# Editing a nanobody against a bacterial DUF5615 domain-containing protein

Target, a bacterial DUF5615 domain-containing protein: MKILLDECIDRRLAGEIAGHDVKTVEDMRWKGVRNGRLLSLCEKEFDVFITVDQNLPHQQNLAALNIAVLILAAPTNKLSDLKRLVPMILAELPIAKRGRATTIKYP

Starting nanobody binder, numbered sequentially along its chain: QLQLVESGGGLVQAGGSLRLSCTASGSIGVAGWFRQGPGKEREFVAVISYDGRNKYYVDSVKGRFTISRDNAKNTLYLQMNSLKSEDTAVYYCAAVDLDDPQNMYWGKGTRVTVSS

All structures and binding outcomes here are computed predictions, and none has been measured.

## Candidate 1

Does N54→L leave the binder's affinity intact?

Prediction: No, modelled affinity actually increases, and L54 enters the baseline. The binder's asparagine only grazes target A91 and P94, whereas leucine rests against P94, and binder Y50 gains contact with target I95. A nonpolar side chain probably suits the proline ring better than an amide does.

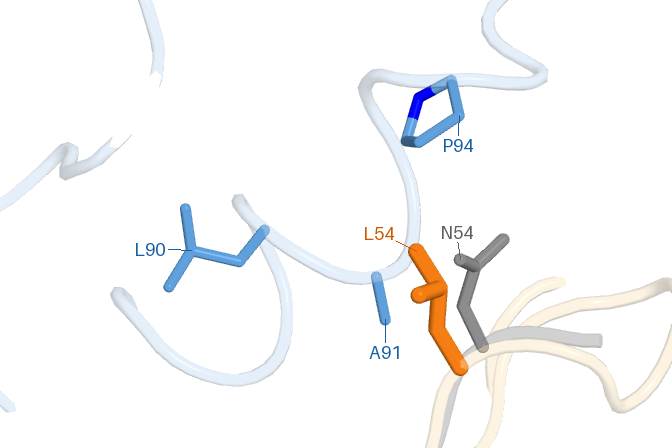
N54→L beside target L90, A91 and P94, with the old side chain gray, the new one orange and the target's residues blue. These views use one predicted model apiece and draw its polar contacts as dashes; the discussion ignores those that don't recur across predictions.

## Candidate 2

Is G29→R + V30→L + Q102→N affinity-enhancing, affinity-reducing or affinity-neutral?

Prediction: Strongly affinity-reducing in the model, so the baseline stays. Before the edits, binder G29 has no lasting contact, V30 lies against target A91 and E92, and Q102 meets target P57 and A101 and makes a backbone hydrogen bond to T103. The candidate has no reliable bound arrangement. Crowding or lost reach could be responsible, but no single edit can be blamed.

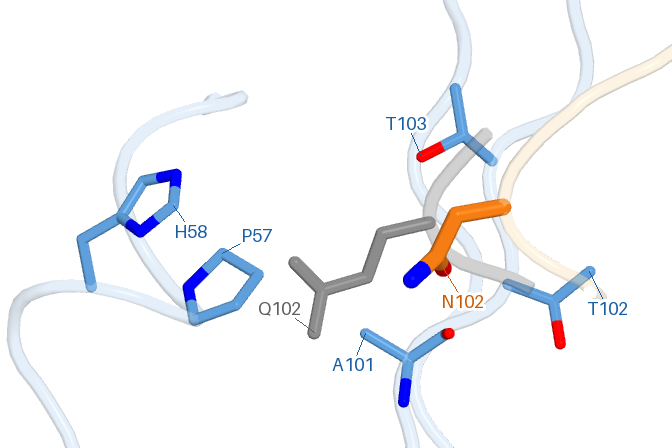
Q102→N with target P57, H58, A101, T102 and T103.

## Candidate 3

Claim: the P101→I candidate is a better binder than the baseline. Agree or disagree?

Prediction: Disagree; it is predicted to bind far worse and is dropped. Binder P101 sits against target R100 and T102, and its backbone hydrogen-bonds to that of T103. With isoleucine, the binder cannot be placed with confidence. Proline's rigid ring may help shape the binder loop that meets this target strand.

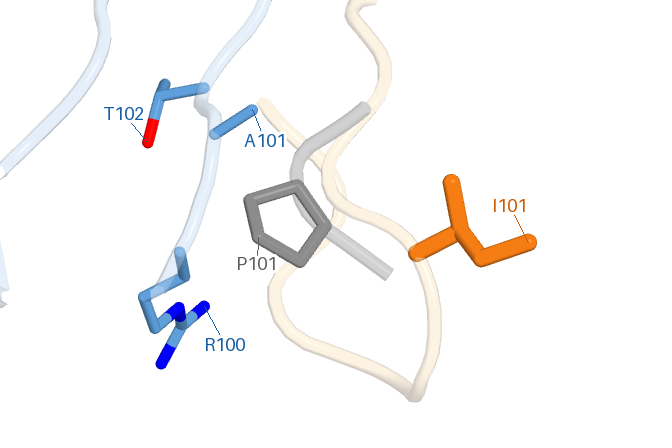
P101→I laid onto the earlier design's pose, with target R100, A101 and T102.

## Candidate 4

Please excuse the basic question, but what does V30→P do to affinity for the target?

Prediction: It raises computed affinity, and P30 joins the baseline. Proline keeps valine's contacts with A91 and E92 on the target helix and adds M88, which binder F34 lets go. Binder R42 gains contact with target Y106, while binder Q102 and W106 gain hydrogen bonds to the target backbone at A101 and K105, respectively. The compact ring may seat the binder more snugly.

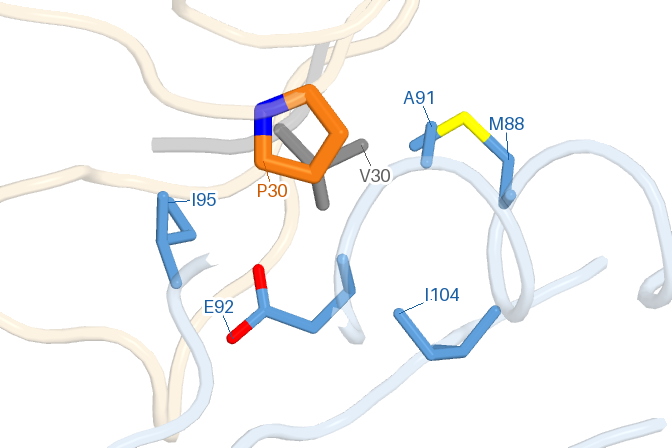
V30→P with target M88, A91, E92, I95 and I104.

## Candidate 5

Does the I48→M candidate bind the target less well than the baseline?

Prediction: Yes, it is expected to bind less well, so I48 stays. Either side chain only brushes target A91, and the contacts do not explain the loss.

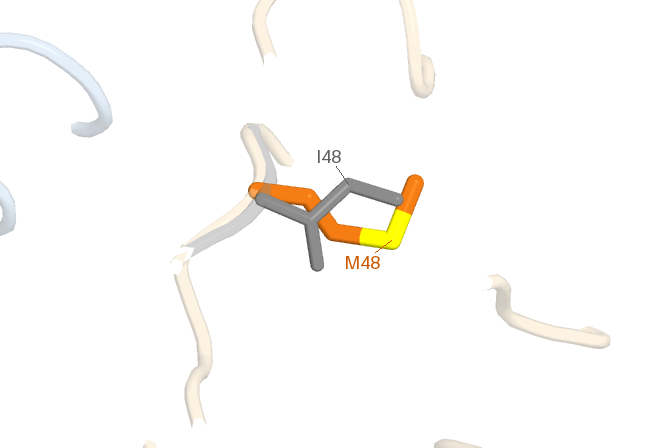
I48→M, with no target residue near enough to be drawn.

## Candidate 6

What is the expected binding outcome of Y50→M relative to the baseline?

Prediction: Likely severely impaired, and the baseline holds. Binder Y50 leans on I95 in a target loop, while the methionine candidate yields no dependable complex. A flexible chain may be a poor substitute for the broad aromatic ring, either against the target or within the binder.

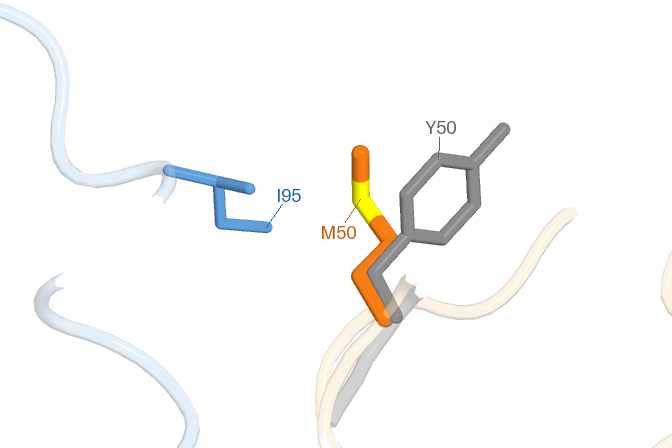
Y50→M laid onto the earlier design's pose, with target I95.

## Candidate 7

Does V96→L + D100→W + N103→E leave affinity intact?

Prediction: No, predicted affinity rises, and all three edits enter the baseline. Binder V96 reaches only target T102, but leucine also reaches M88, E92 and I104, spanning helix and strand. Binder W100 lies against target R100, which aspartate merely skims, and binder E103 brushes target T103, where asparagine has no stable contact.

Binder Q102 gains hydrogen bonds to target E92 and T102. Meanwhile, binder Y50 loses target I95, and binder P101 loses target T102 and its backbone bond to T103. Burying more nonpolar surface plausibly outweighs these losses, though the credit belongs to the edits together.

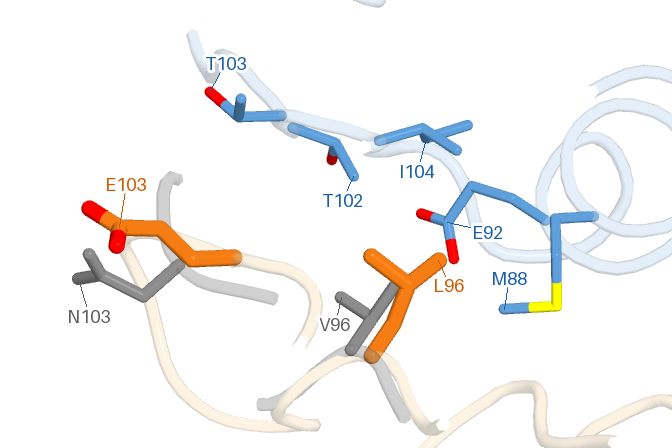
V96→L + N103→E with target M88, E92, T102, T103 and I104.

## Candidate 8

Which category fits P30→V + L96→V + W100→D: affinity-enhancing, affinity-reducing or affinity-neutral?

Prediction: Affinity-reducing by a wide computed margin, so the baseline is unchanged. Binder position 30 loses target I95, position 96 retains only target T102, and position 100 parts from target R100. Binder Q102 also loses its hydrogen bonds to target E92 and T102. Binder F34, Y50 and L54 regain target M88, I95 and P94, respectively, apparently without compensating. This supports P30, L96 and W100 as a group.

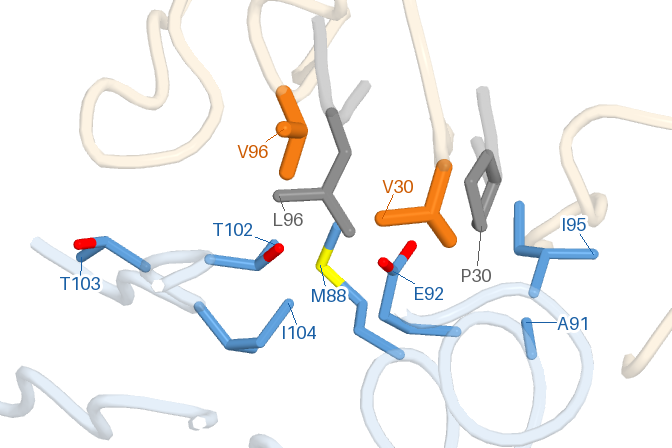
P30→V + L96→V with target M88, A91, E92, I95, T102, T103 and I104.

## Candidate 9

Claim: S49→N + Y56→T + E103→D makes a better binder than the baseline. Agree or disagree?

Prediction: Disagree; modelled binding is far worse, and the edits are discarded. Binder Y56 covers L90 and A91 on the target helix, whereas threonine holds no lasting contact. Binder position 49 keeps target A91, D103 hydrogen-bonds to target T103, and binder M104 adds a backbone hydrogen bond to target K105. Losing the aromatic cover is a plausible cause, although it is not tested alone.

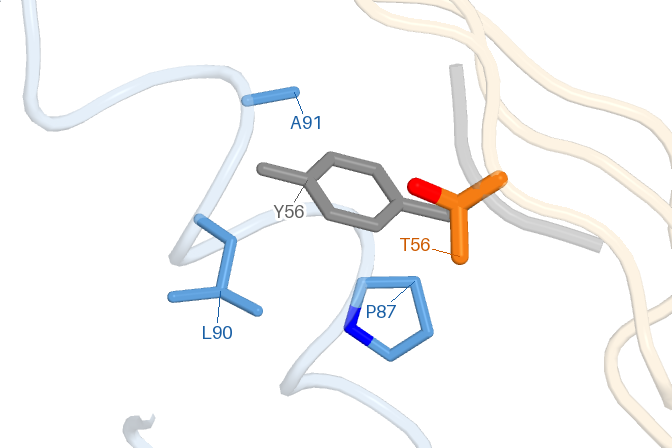
Y56→T with target P87, L90 and A91.

## Candidate 10

A basic question: what does P30→K do to affinity?

Prediction: It sharply reduces expected affinity, so P30 stays. The binder's proline nestles among target M88, A91, E92 and I95, and with lysine no trustworthy complex emerges. A long, charged side chain probably fits badly in this close, largely nonpolar site, despite the nearby glutamate.

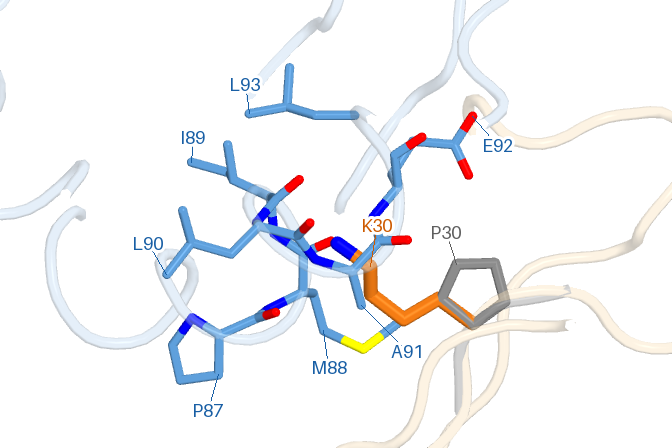
P30→K laid onto the earlier design's pose, with target residues P87 through L93.

## Candidate 11

Does the S49→D candidate bind less well than the baseline?

Prediction: No, it is predicted to bind about as well, and the baseline keeps S49. Both side chains rest against target A91, suggesting room for either small polar residue. Binder W100 gains target K97, and target A101 gains contact with binder P101 and a backbone bond with binder Q102, without a clear benefit.

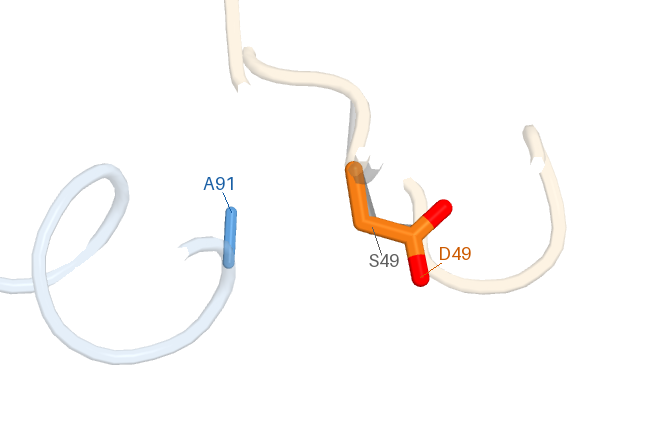
S49→D beside target A91.

## Candidate 12

What binding outcome is expected for P30→A relative to the baseline?

Prediction: Likely comparable, and P30 is retained. Alanine keeps target M88, A91 and E92 and adds a backbone hydrogen bond to E92. It gives up target I95, which binder Y50 picks up. Compactness may therefore matter more here than the proline ring itself.

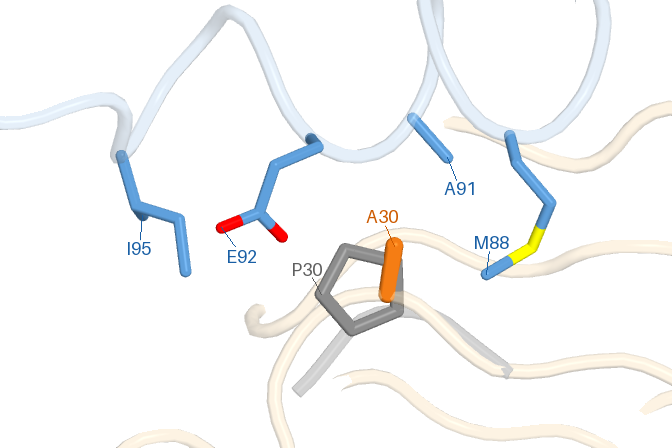
P30→A with target M88, A91, E92 and I95.

## Candidate 13

Does P30→F leave the binder's affinity intact?

Prediction: No, computed affinity drops steeply, and the edit is set aside. Phenylalanine keeps target M88 and E92 but trades A91 and I95 for I104. Binder V47 and L96 lose target M88, and the salt bridge from binder E41 to target R84 breaks. Although binder F34 gains target M88 and, along with binder R42, target P107, the bulky ring seems to wedge the interface out of position.

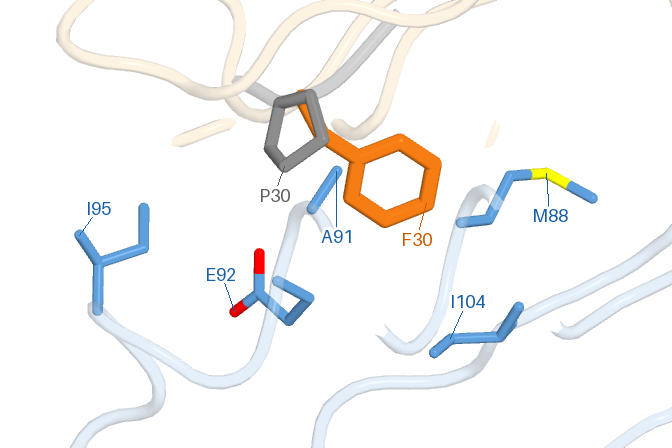
P30→F with target M88, A91, E92, I95 and I104.

## Candidate 14

Is V47→L affinity-enhancing, affinity-reducing or affinity-neutral?

Prediction: Strongly affinity-reducing as modelled, so V47 remains. This binder framework valine sits against P87 and M88 of the target helix. The leucine candidate has no convincing placement, which suggests that a longer side chain does not fit, even a similarly nonpolar one.

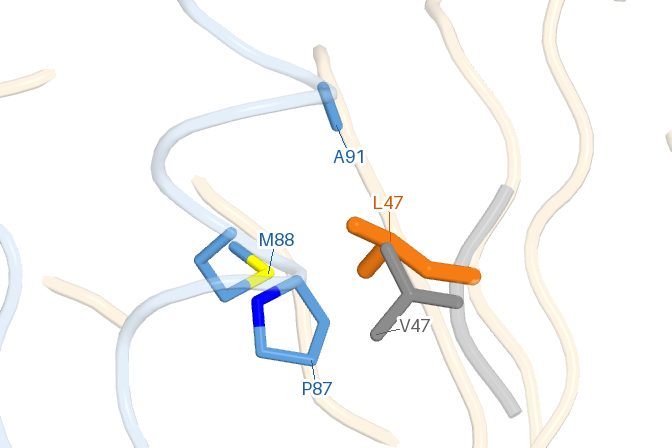
V47→L with target P87, M88 and A91.

## Candidate 15

Claim: the M104→V candidate binds better than the baseline. Agree or disagree?

Prediction: Disagree; it is expected to bind far worse and is not kept. Binder M104 contacts target M88, I104 and K105 and pairs its backbone with that of T103. With valine, the bound arrangement becomes uncertain. The short, branched side chain probably cannot match methionine's reach across helix and strand.

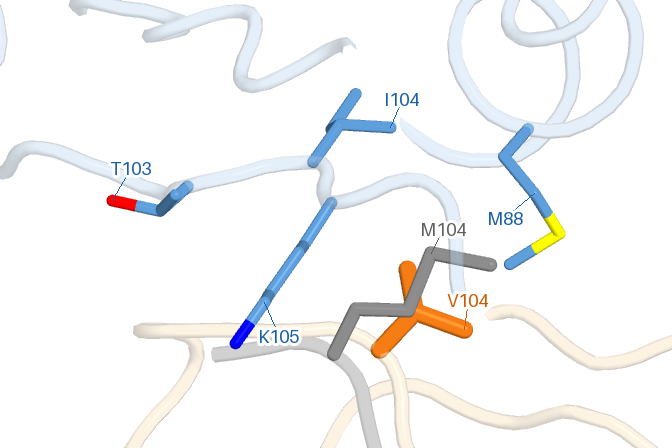
M104→V with target M88, T103, I104 and K105.

## Candidate 16

Forgive the simple question, but what does L98→V do to affinity?

Prediction: It leaves predicted affinity about the same, and the baseline keeps L98. The binder's leucine only grazes target I95, so little seems lost when valine makes no stable contact. Binder W100 gains target K97 and binder Q102 gains a backbone bond with target A101, to no evident advantage.

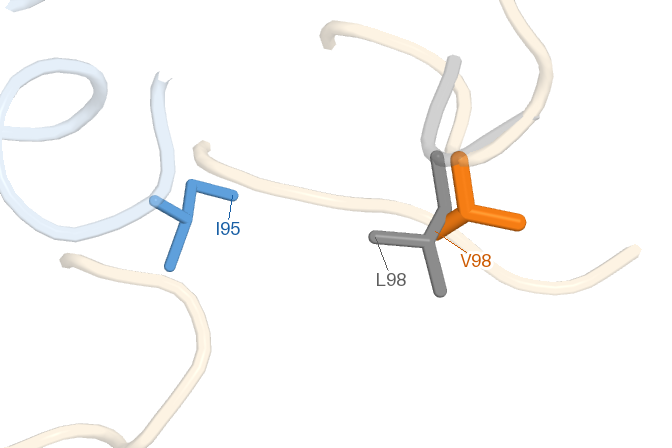
L98→V with target I95.

## Candidate 17

Does the V47→I candidate bind the target less well than the baseline?

Prediction: Yes, far less well in the model, so V47 stays. Valine's fit against target P87 and M88 gives way to a complex that cannot be reliably placed. Isoleucine keeps valine's branching and adds just one carbon, so this result and the leucine one together point to a tight size limit.

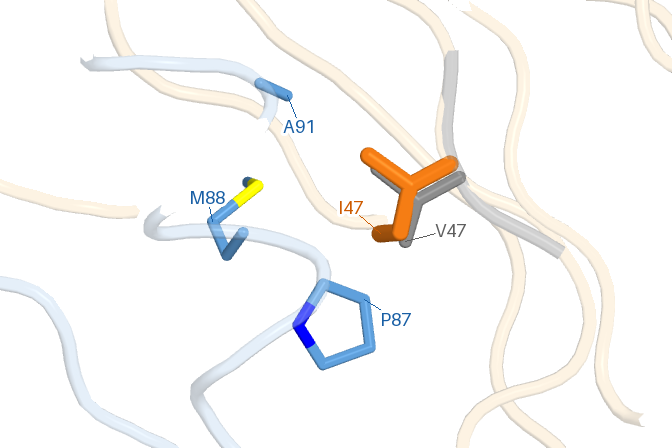
V47→I with target P87, M88 and A91.

## Candidate 18

What is the expected outcome of P30→R + Y56→M + E103→D relative to the baseline?

Prediction: Binding is expected to be greatly impaired, and no edit carries forward. In the baseline, binder P30 and Y56 both lie on the target helix around A91, while E103 skims target T103. The candidate yields no credible complex. Arginine may crowd its site and methionine may cover target L90 poorly, but their effects cannot be separated.

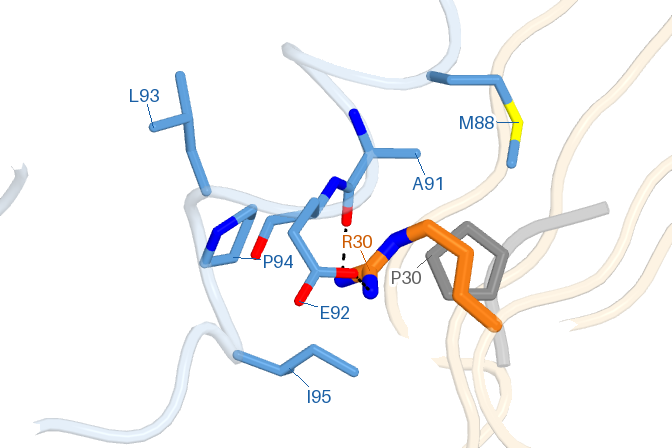
P30→R with target M88, A91, E92, L93, P94 and I95.

## Candidate 19

Does I28→L leave the binder's affinity intact?

Prediction: No, modelled affinity increases, and L28 joins the baseline. Neither side chain has a lasting contact with the target. Elsewhere, binder Y50, W100 and P101 gain contact with target I95, K97 and A101, respectively. The benefit is presumably indirect, perhaps arising from a shift in the binder's loops.

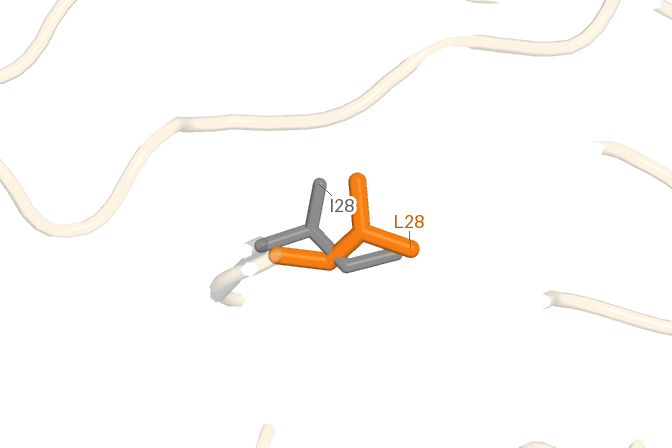
I28→L, with no target residue near enough to be drawn.

## What does this target want from a binder?

The best design is candidate 19, which carries I28→L + V30→P + N54→L + V96→L + D100→W + N103→E. It is predicted to bind far better than the starting nanobody, and its interface is modelled with confidence.

Final sequence: QLQLVESGGGLVQAGGSLRLSCTASGSLGPAGWFRQGPGKEREFVAVISYDGRLKYYVDSVKGRFTISRDNAKNTLYLQMNSLKSEDTAVYYCAALDLDWPQEMYWGKGTRVTVSS

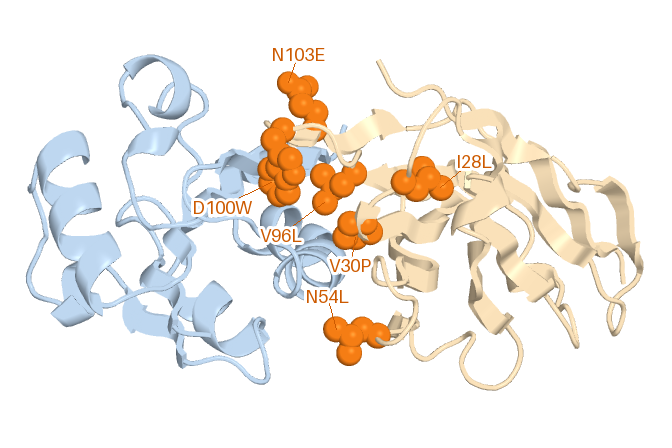
The whole final complex, with the target pale blue, the binder pale orange and side chains that differ from the start as orange spheres.

The predictions favor a close, mostly nonpolar fit along the target helix from P87 to E92. Binder position 30 does best with a compact residue, proline or alanine, and position 47 with valine. Aromatic binder residues surround them: F44 on target P87, Y56 on target L90 and A91, and Y50 on I95 in the adjoining target loop. Binder E41 adds a salt bridge to target R84.

Along the target strand, the predictions favor nonpolar reach combined with backbone pairing. Binder L96 and M104 both span target M88 and I104, while binder W100 lies against target K97 and R100. Binder Q102, M104 and W106 hydrogen-bond to the strand's backbone, with P101 probably shaping their approach, and Q102 also bonds to target E92 and T102. At the strand's end, binder F34, R42 and W106 gather around target Y106.

Away from these main contacts, the predictions favor leucine at binder positions 28 and 54 and isoleucine over methionine at 48, and they tolerate S49→D and L98→V. They weigh against long or bulky side chains at binder position 30, even slight enlargement at 47, and the edits Y50→M, P101→I and M104→V. Replacing binder Y56 or shortening Q102 also looks unfavorable, though that evidence comes only from combined edits.